Interviewer: A helix proline lies at the centre of this site on a STAS/SEC14 domain-containing protein from Carboxylicivirga. The target sequence is MDKSTISNTKKQHMTSYAFINNILHVSIEGAATIYDLYDFLDEIGSLDTLPEELKVFYDLRNAQLDLRLDEINVLSKKAEEKTLQCKSVKTAFCVVDPKITAYTMLFSWLPENSKIKREQFSTKEAAIKWLNAD

The starting nanobody, numbered sequentially rather than by an antibody scheme, is EVQLVESGGGLVQPGGSLRLSCAASGYTSSIVLMGWYRQAPGKGREFVAAITSAGNTNYADSVKGRFTISRDNSKNTVYLQMNSLRAEDTAVYYCAAVAGYDTFSTYWGQGTQVTVSS

This is the structural model for those sequences.
């Protein structure tokens, strides 16, 4: 299991990820830009070991994001492109901030592919339970 | 550009019910999400429930099954039906709206007090 942390003191944010019990755990803390999110997706997309049934947990409770609608649309398309080899993608967001909650709910609405499911939760425990269902 | 006014707070006994309302005015066509947050004395503001303009909902785990958020599409008003109230639900309840087309801003109401005590 690999854990990778991207730290940028000028941007005051940290993105880290690790596979734990067949779930990709991602934590974003601090002020991240849309380009930080693109870079993360590029890094994940370059992994040659993504499972066929991808389960992702995003902890966004300590993230600061300020995204435009067009950026959310691009982010959704990029996420689909980077996971094309997967037969299913299940993504749980752990959110509290109103703007970030709105971003993730809009993001969850965008996919037209029924193999992609995205849902929001207020706790990690609820999110993990949902990811492990069926 | 968006103003929010909460109402419906008050004093209620444990196990009781209250219904909060949040009326939005101003540039309401740009609202993409409305929600409820609460703040107890000496604590941070915490998420309670949210609803999108499409009707999708999300709840804090502590209130699932007891609270219901709903929206009257014709009135730009959201409601929080609070059932089976407990002492730990005592807080100032704030309405929030996220609004915009290309960029988004968060707007807050002034809050309404909910007190649950015997």
């Amino acid at each position: 299991m690999d854990k990778s942390t991207i730290s940028n003191t000028k941007k005051q944010h940290m993105t880290s990820y690790a596979f734990i019990n067949n779930i990709l755990h991602v934590s974003i803390e601090g002020a991240a830009t849309i380009y930080d999110l693109y870079d993360f997706l590029d890094e994940i997309g370059s992994l040659d070991t993504l499972p066929e049934e991808l389960k992702v947990f995003y902890d966004l409770r300590n993230a600061q994001l300020d995204l435009r609608l067009d950026e959310i649309n691009v982010l959704s398309k990029k996420a689909e492109e980077k996971t094309l080899q997967c037969k299913s993608v299940k993504t749980a967001f752990c959110v509290v901030d109103p703007k970030i909650t709105a971003y993730t709910m809009l993001f969850s609405w965008l996919p037209e592919n029924s193999k992609i499911k995205r849902e929001q939760f207020s706790t990690k425990e609820a999110a993990i339970k949902w990811l492990n269902a069926d | 550009e968006v103003q929010l006014v909460e109402s419906g707070g008050g004093l209620v006994q444990p196990g009781g019910s209250l219904r909060l309302s949040c009326a939005a005015s101003g540039y309401t066509s740009s609202i993409v999400l409305m929600g409820w947050y609460r703040q107890a004395p000496g604590k941070g503001r915490e998420f309670v429930a949210a609803i999108t303009s499409a009707g999708n909902t999300n709840y804090a785990d502590s209130v699932k099954g007891r609270f219901t958020i709903s929206r009257d599409n014709s009135k730009n008003t959201v409601y929080l039906q609070m059932n089976s109230l407990r002492a730990e639900d005592t807080a100032v309840y704030y309405c929030a709206a996220v609004a915009g087309y290309d960029t988004f801003s968060t707007y807050w109401g002034q809050g309404t007090q909910v007190t649950v005590s015997s």

What kind of evidence do we have?

Designer: All structures and binding effects here are computed by a model, with none measured at the bench. Each variant is compared with the parent sequence, the best design so far.

Interviewer: What does T106→W do in the binder's CDR3?

Designer: The threonine rests on that proline, target P98. Predicted affinity decreases sharply. The model cannot place the variant with confidence, perhaps because tryptophan is too bulky here.

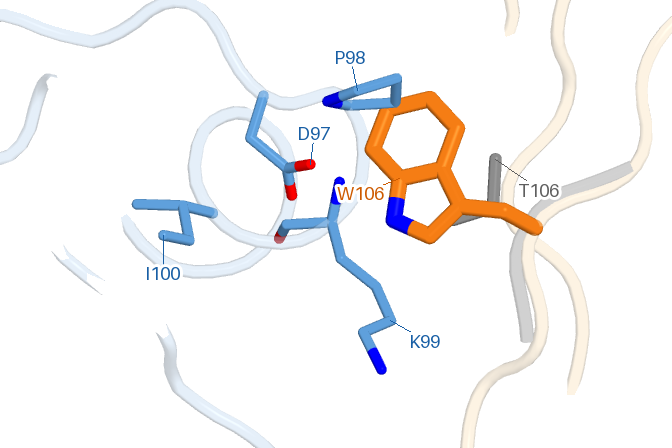
T106→W overlaid on the parent's pose near target D97 to I100, with the old side chain gray, the new orange and target residues blue. These views use one predicted model apiece and draw its polar contacts as dashes; only those that persist from model to model count as bonds in the text.

Interviewer: And D102→T, also in CDR3?

Designer: The aspartate lies against target R68, near the like-charged D70, and makes a backbone hydrogen bond with L69. The swap is predicted to be harmless. Threonine loses R68 but keeps the backbone bond, which may matter more.

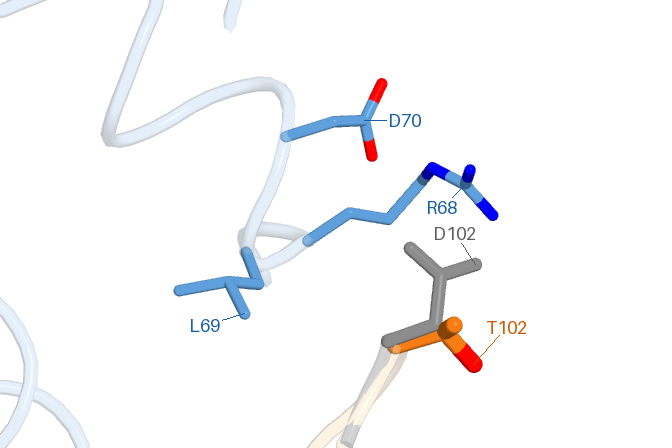
D102→T beside target R68, L69 and D70.

Interviewer: What about its neighbour, T103→Y?

Designer: That threonine touches target R68. The variant is predicted to bind more tightly and becomes the parent sequence. Tyrosine spreads across target D66, L67 and R68, so its broad ring probably covers this loop better.

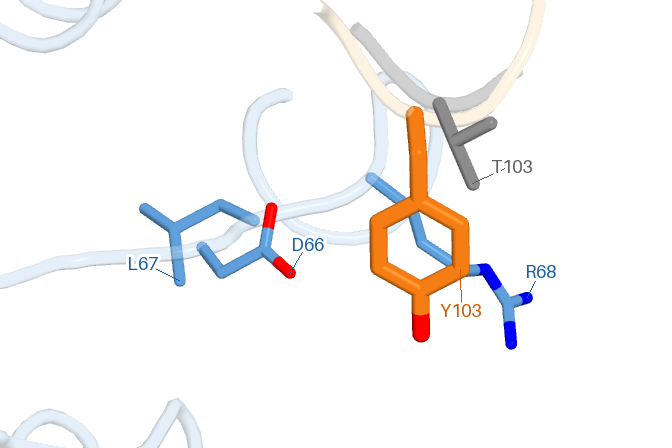
T103→Y with target D66, L67 and R68.

Interviewer: Suppose that position then changes again, Y103→D?

Designer: It gives up the ring lying along the target loop. The predicted effect is strongly negative. Aspartate only grazes target K99, and binder D102 loses its backbone bond to L69 and a salt bridge to R68. Lost surface and repulsion from target D66 may both contribute.

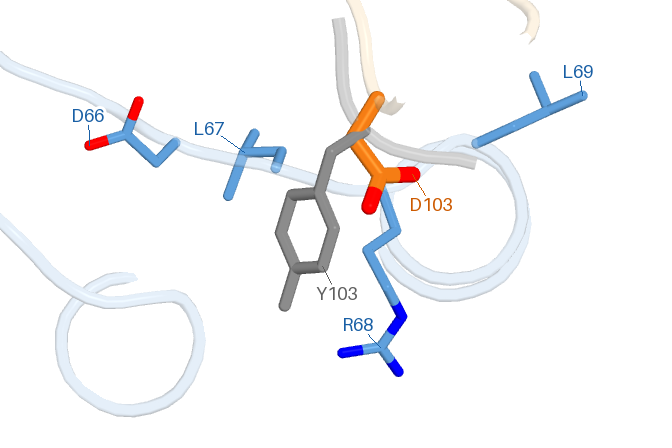
Y103→D near target D66 through L69.

Interviewer: How does A54→V/F104→L fare?

Designer: Binder A54, in CDR2, brushes target W109, while F104 sits against target L69, K99 and Y103. Predicted affinity increases, and both swaps carry forward. Valine finds no consistent partner and leucine keeps phenylalanine's. Leucine may fit more comfortably, but neither swap can be credited alone.

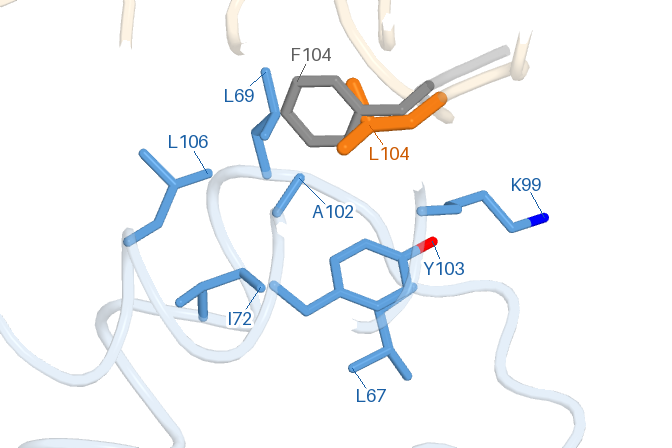
F104→L among target residues including L69, K99 and Y103.

Interviewer: And T57→E/V98→I?

Designer: Binder T57, in CDR2, skims target M105, and V98, in CDR3, meets target P98, K99 and A102. The pair is predicted to be harmful. Both positions keep their partners, while binder L33 shifts from target T101 to M105. Crowding or the added charge could be responsible.

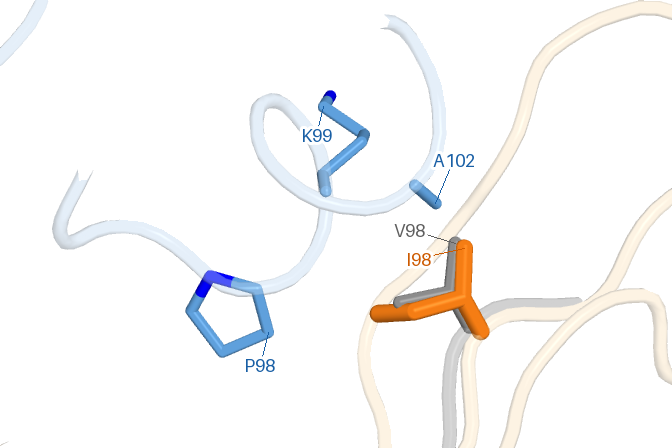
V98→I against target P98, K99 and A102.

Interviewer: What happens with Y103→T/L104→F, restoring two starting residues?

Designer: The binder's tyrosine covers target D66 to R68, and its leucine contacts target L69, K99 and Y103. This variant is predicted to bind more weakly. Phenylalanine keeps those partners, but threonine hardly reaches R68, and binder D102 loses its salt bridge. That fits a role for tyrosine, though both positions change together.

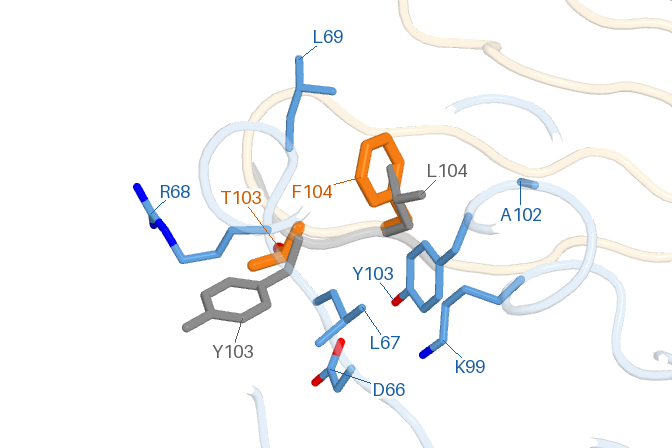
Y103→T/L104→F amid target D66 to L69, K99, A102 and Y103.

Interviewer: How about L33→N in CDR1?

Designer: The leucine lies on target T101 and A102. The swap is predicted to be very harmful. No reliable pose emerges, plausibly because a polar amide is a poor substitute for leucine on this largely nonpolar helix face.

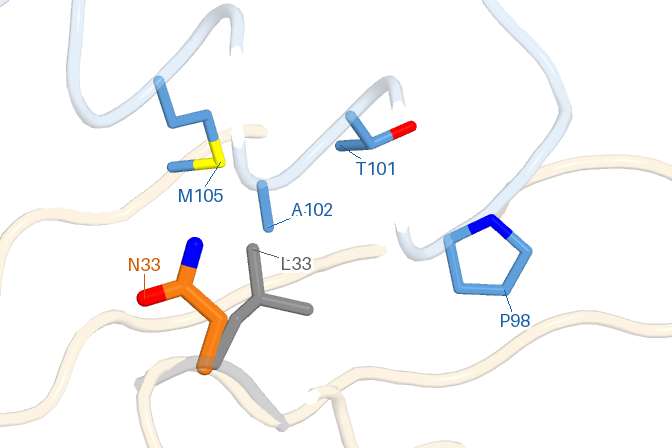
L33→N overlaid on the parent's pose by target P98, T101, A102 and M105.

Interviewer: What does the binder's Y103→P do?

Designer: It removes the tyrosine spanning target D66, L67 and R68. Predicted affinity decreases. Proline retains just D66, and binder D102 loses its salt bridge and backbone bond, although binder L104 gains a hydrogen bond to target K99. Proline probably covers too little and may reshape CDR3.

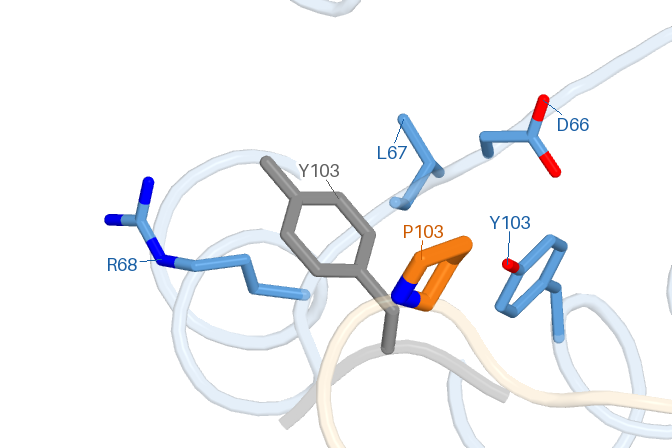
Y103→P with target D66, L67, R68 and Y103.

Interviewer: And Y101→F in CDR3?

Designer: This tyrosine has only a glancing contact with target L69. The predicted effect is neutral. Phenylalanine makes the same light touch, suggesting that the hydroxyl contributes little.

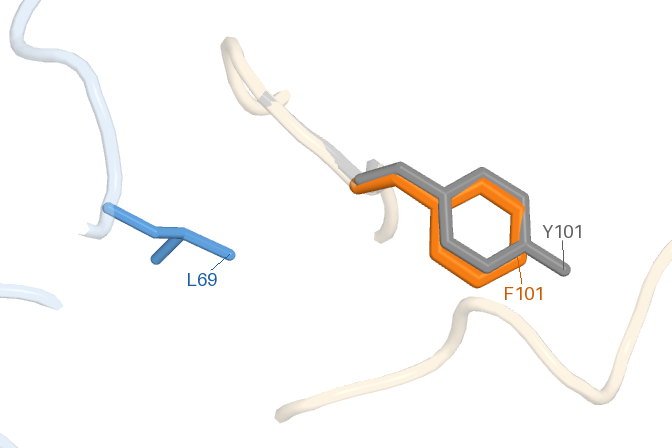
Y101→F near target L69.

Interviewer: What about T57→F in CDR2?

Designer: The threonine just brushes target M105. The swap is predicted to be helpful and joins the parent sequence. Phenylalanine itself gets no more contact, but binder V32 now meets target L69, and binder T52 and V54 reach target L106. The benefit may be indirect, through how the loops settle.

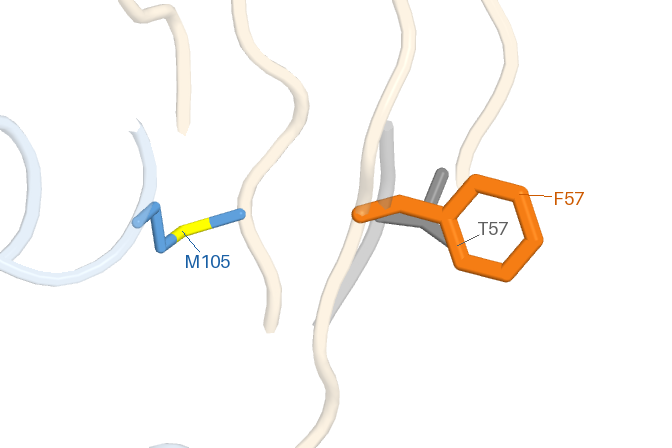
T57→F beside target M105.

Interviewer: How does V32→R/L104→K turn out?

Designer: Binder V32, in CDR1, and L104 both touch target L69, with L104 also against target K99 and Y103. The variant is predicted to bind far more weakly. Arginine has no stable partner, and lysine merely skims target D66 and K99. CDR2 loses target L106 and W109 as framework contacts shift. Charge probably suits this greasy patch badly, though either swap could be to blame.

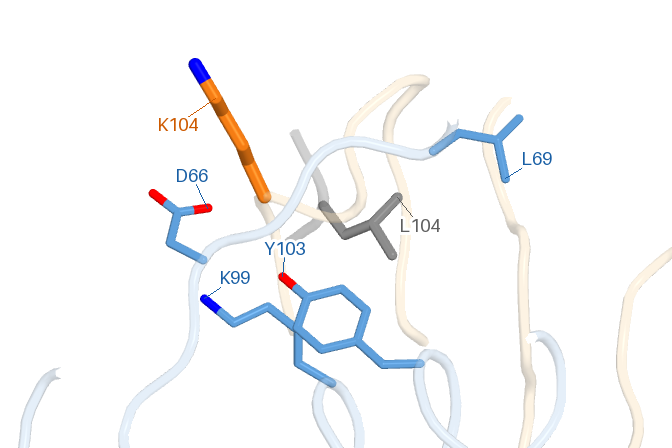
L104→K near target D66, L69, K99 and Y103.

Interviewer: And T106→W on the current parent sequence?

Designer: The binder's threonine still rests on target P98. Again the predicted effect is strongly negative. Tryptophan makes only faint contact with target D97, P98 and K99, consistent with a large ring spoiling a close fit.

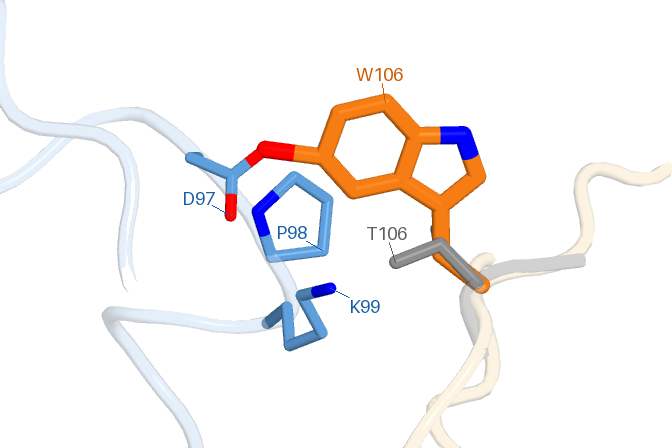
T106→W by target D97, P98 and K99.

Interviewer: What does D102→S do?

Designer: Here the binder's aspartate has its salt bridge to target R68, its backbone bond to L69, and D70 nearby. Predicted affinity holds about steady. Serine keeps just the backbone bond, so losing attraction to R68 may be offset by losing repulsion from D70.

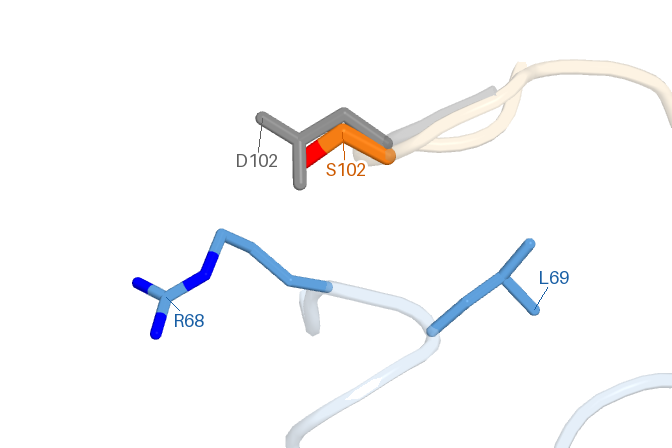
D102→S with target R68 and L69.

Interviewer: And Y101→F, now that binder F57 is present?

Designer: The tyrosine still only grazes target L69. The swap is predicted to be harmless. Phenylalanine does likewise, so the hydroxyl again appears dispensable.

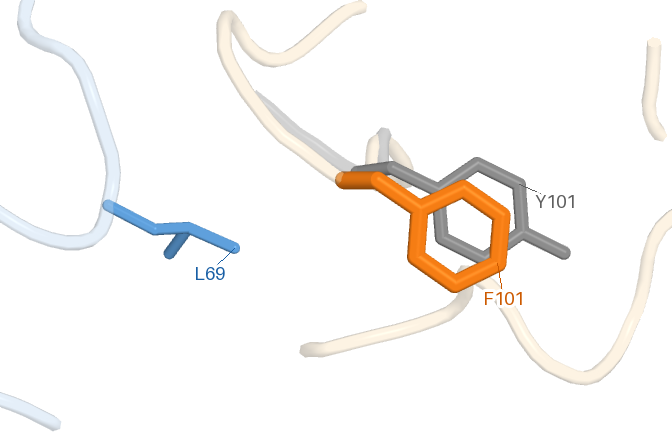
Y101→F alongside target L69.

Interviewer: What about G100→I in CDR3?

Designer: The glycine makes slight contact with target L69. There is a large decrease in predicted affinity. Isoleucine does press against L69, but binder V32 loses that contact, and binder T52 and V54 lose target L106. The added bulk may displace its neighbours, or the loop may need glycine's flexibility.

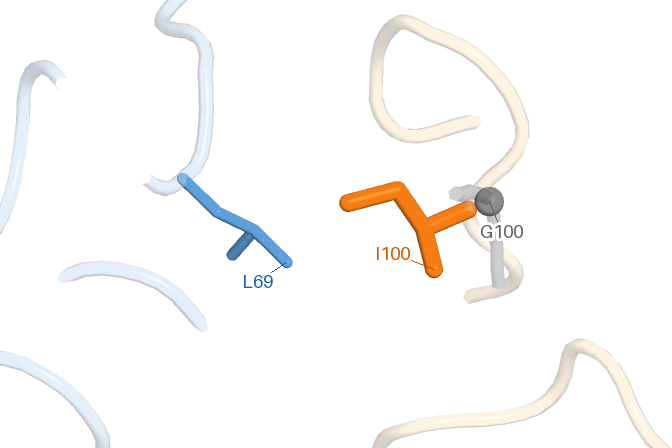
G100→I against target L69.

Interviewer: And D102→N?

Designer: The binder's aspartate pairs with target R68 and bonds to the L69 backbone, close to D70. The variant is predicted to bind about as tightly as the parent sequence. Asparagine keeps the backbone bond and touches R68 without a salt bridge, while binder V54 slips off target L106. As with threonine and serine, the charge seems optional.

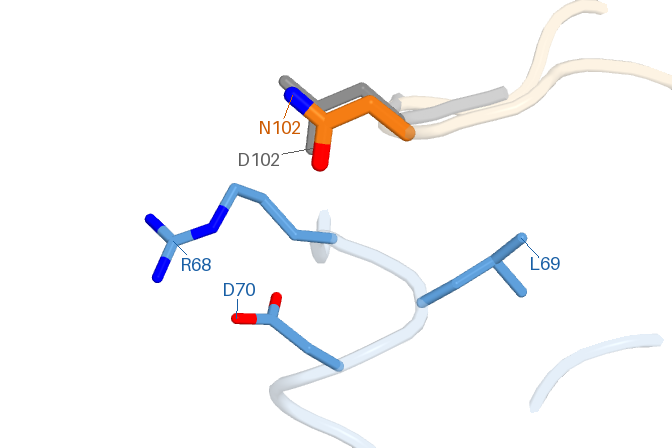
D102→N beside target R68, L69 and D70.

Interviewer: Which design comes out best overall?

Designer: The one carrying A54→V/T57→F/T103→Y/F104→L, which has a confidently modelled interface and is predicted to bind much more tightly than the start. Its sequence is EVQLVESGGGLVQPGGSLRLSCAASGYTSSIVLMGWYRQAPGKGREFVAAITSVGNFNYADSVKGRFTISRDNSKNTVYLQMNSLRAEDTAVYYCAAVAGYDYLSTYWGQGTQVTVSS

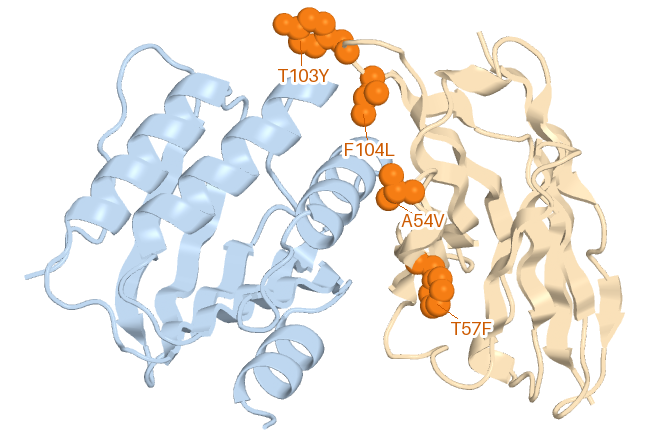
The final complex, with the target pale blue, the binder pale orange and the side chains that differ from the start as orange spheres.

Interviewer: So what does this target want from a binder?

Designer: The predictions favor close, mostly nonpolar cover of the helix running from target P98 to W109. Binder Y37, A96, V98, T106 and W108 surround the proline, and leucine at binder 33 meets target T101 and A102. CDR2 covers target M105, L106 and W109, apparently helped indirectly by phenylalanine at binder 57. At the edge, binder N58 hydrogen-bonds to target Q120, and binder K64 pairs with target E119.

Along target D66 to L69, they favor tyrosine at binder 103 over threonine, proline or aspartate, with hydrophobic residues at binder 32 and 104. Binder 102 accepts several small polar side chains, all preserving its backbone bond, and binder 101 takes tyrosine or phenylalanine.

They argue against bulk at binder 100 and 106, a polar amide at 33, and positive charges at 32 and 104 together. A new contact is of little predicted value when it costs the packing around it.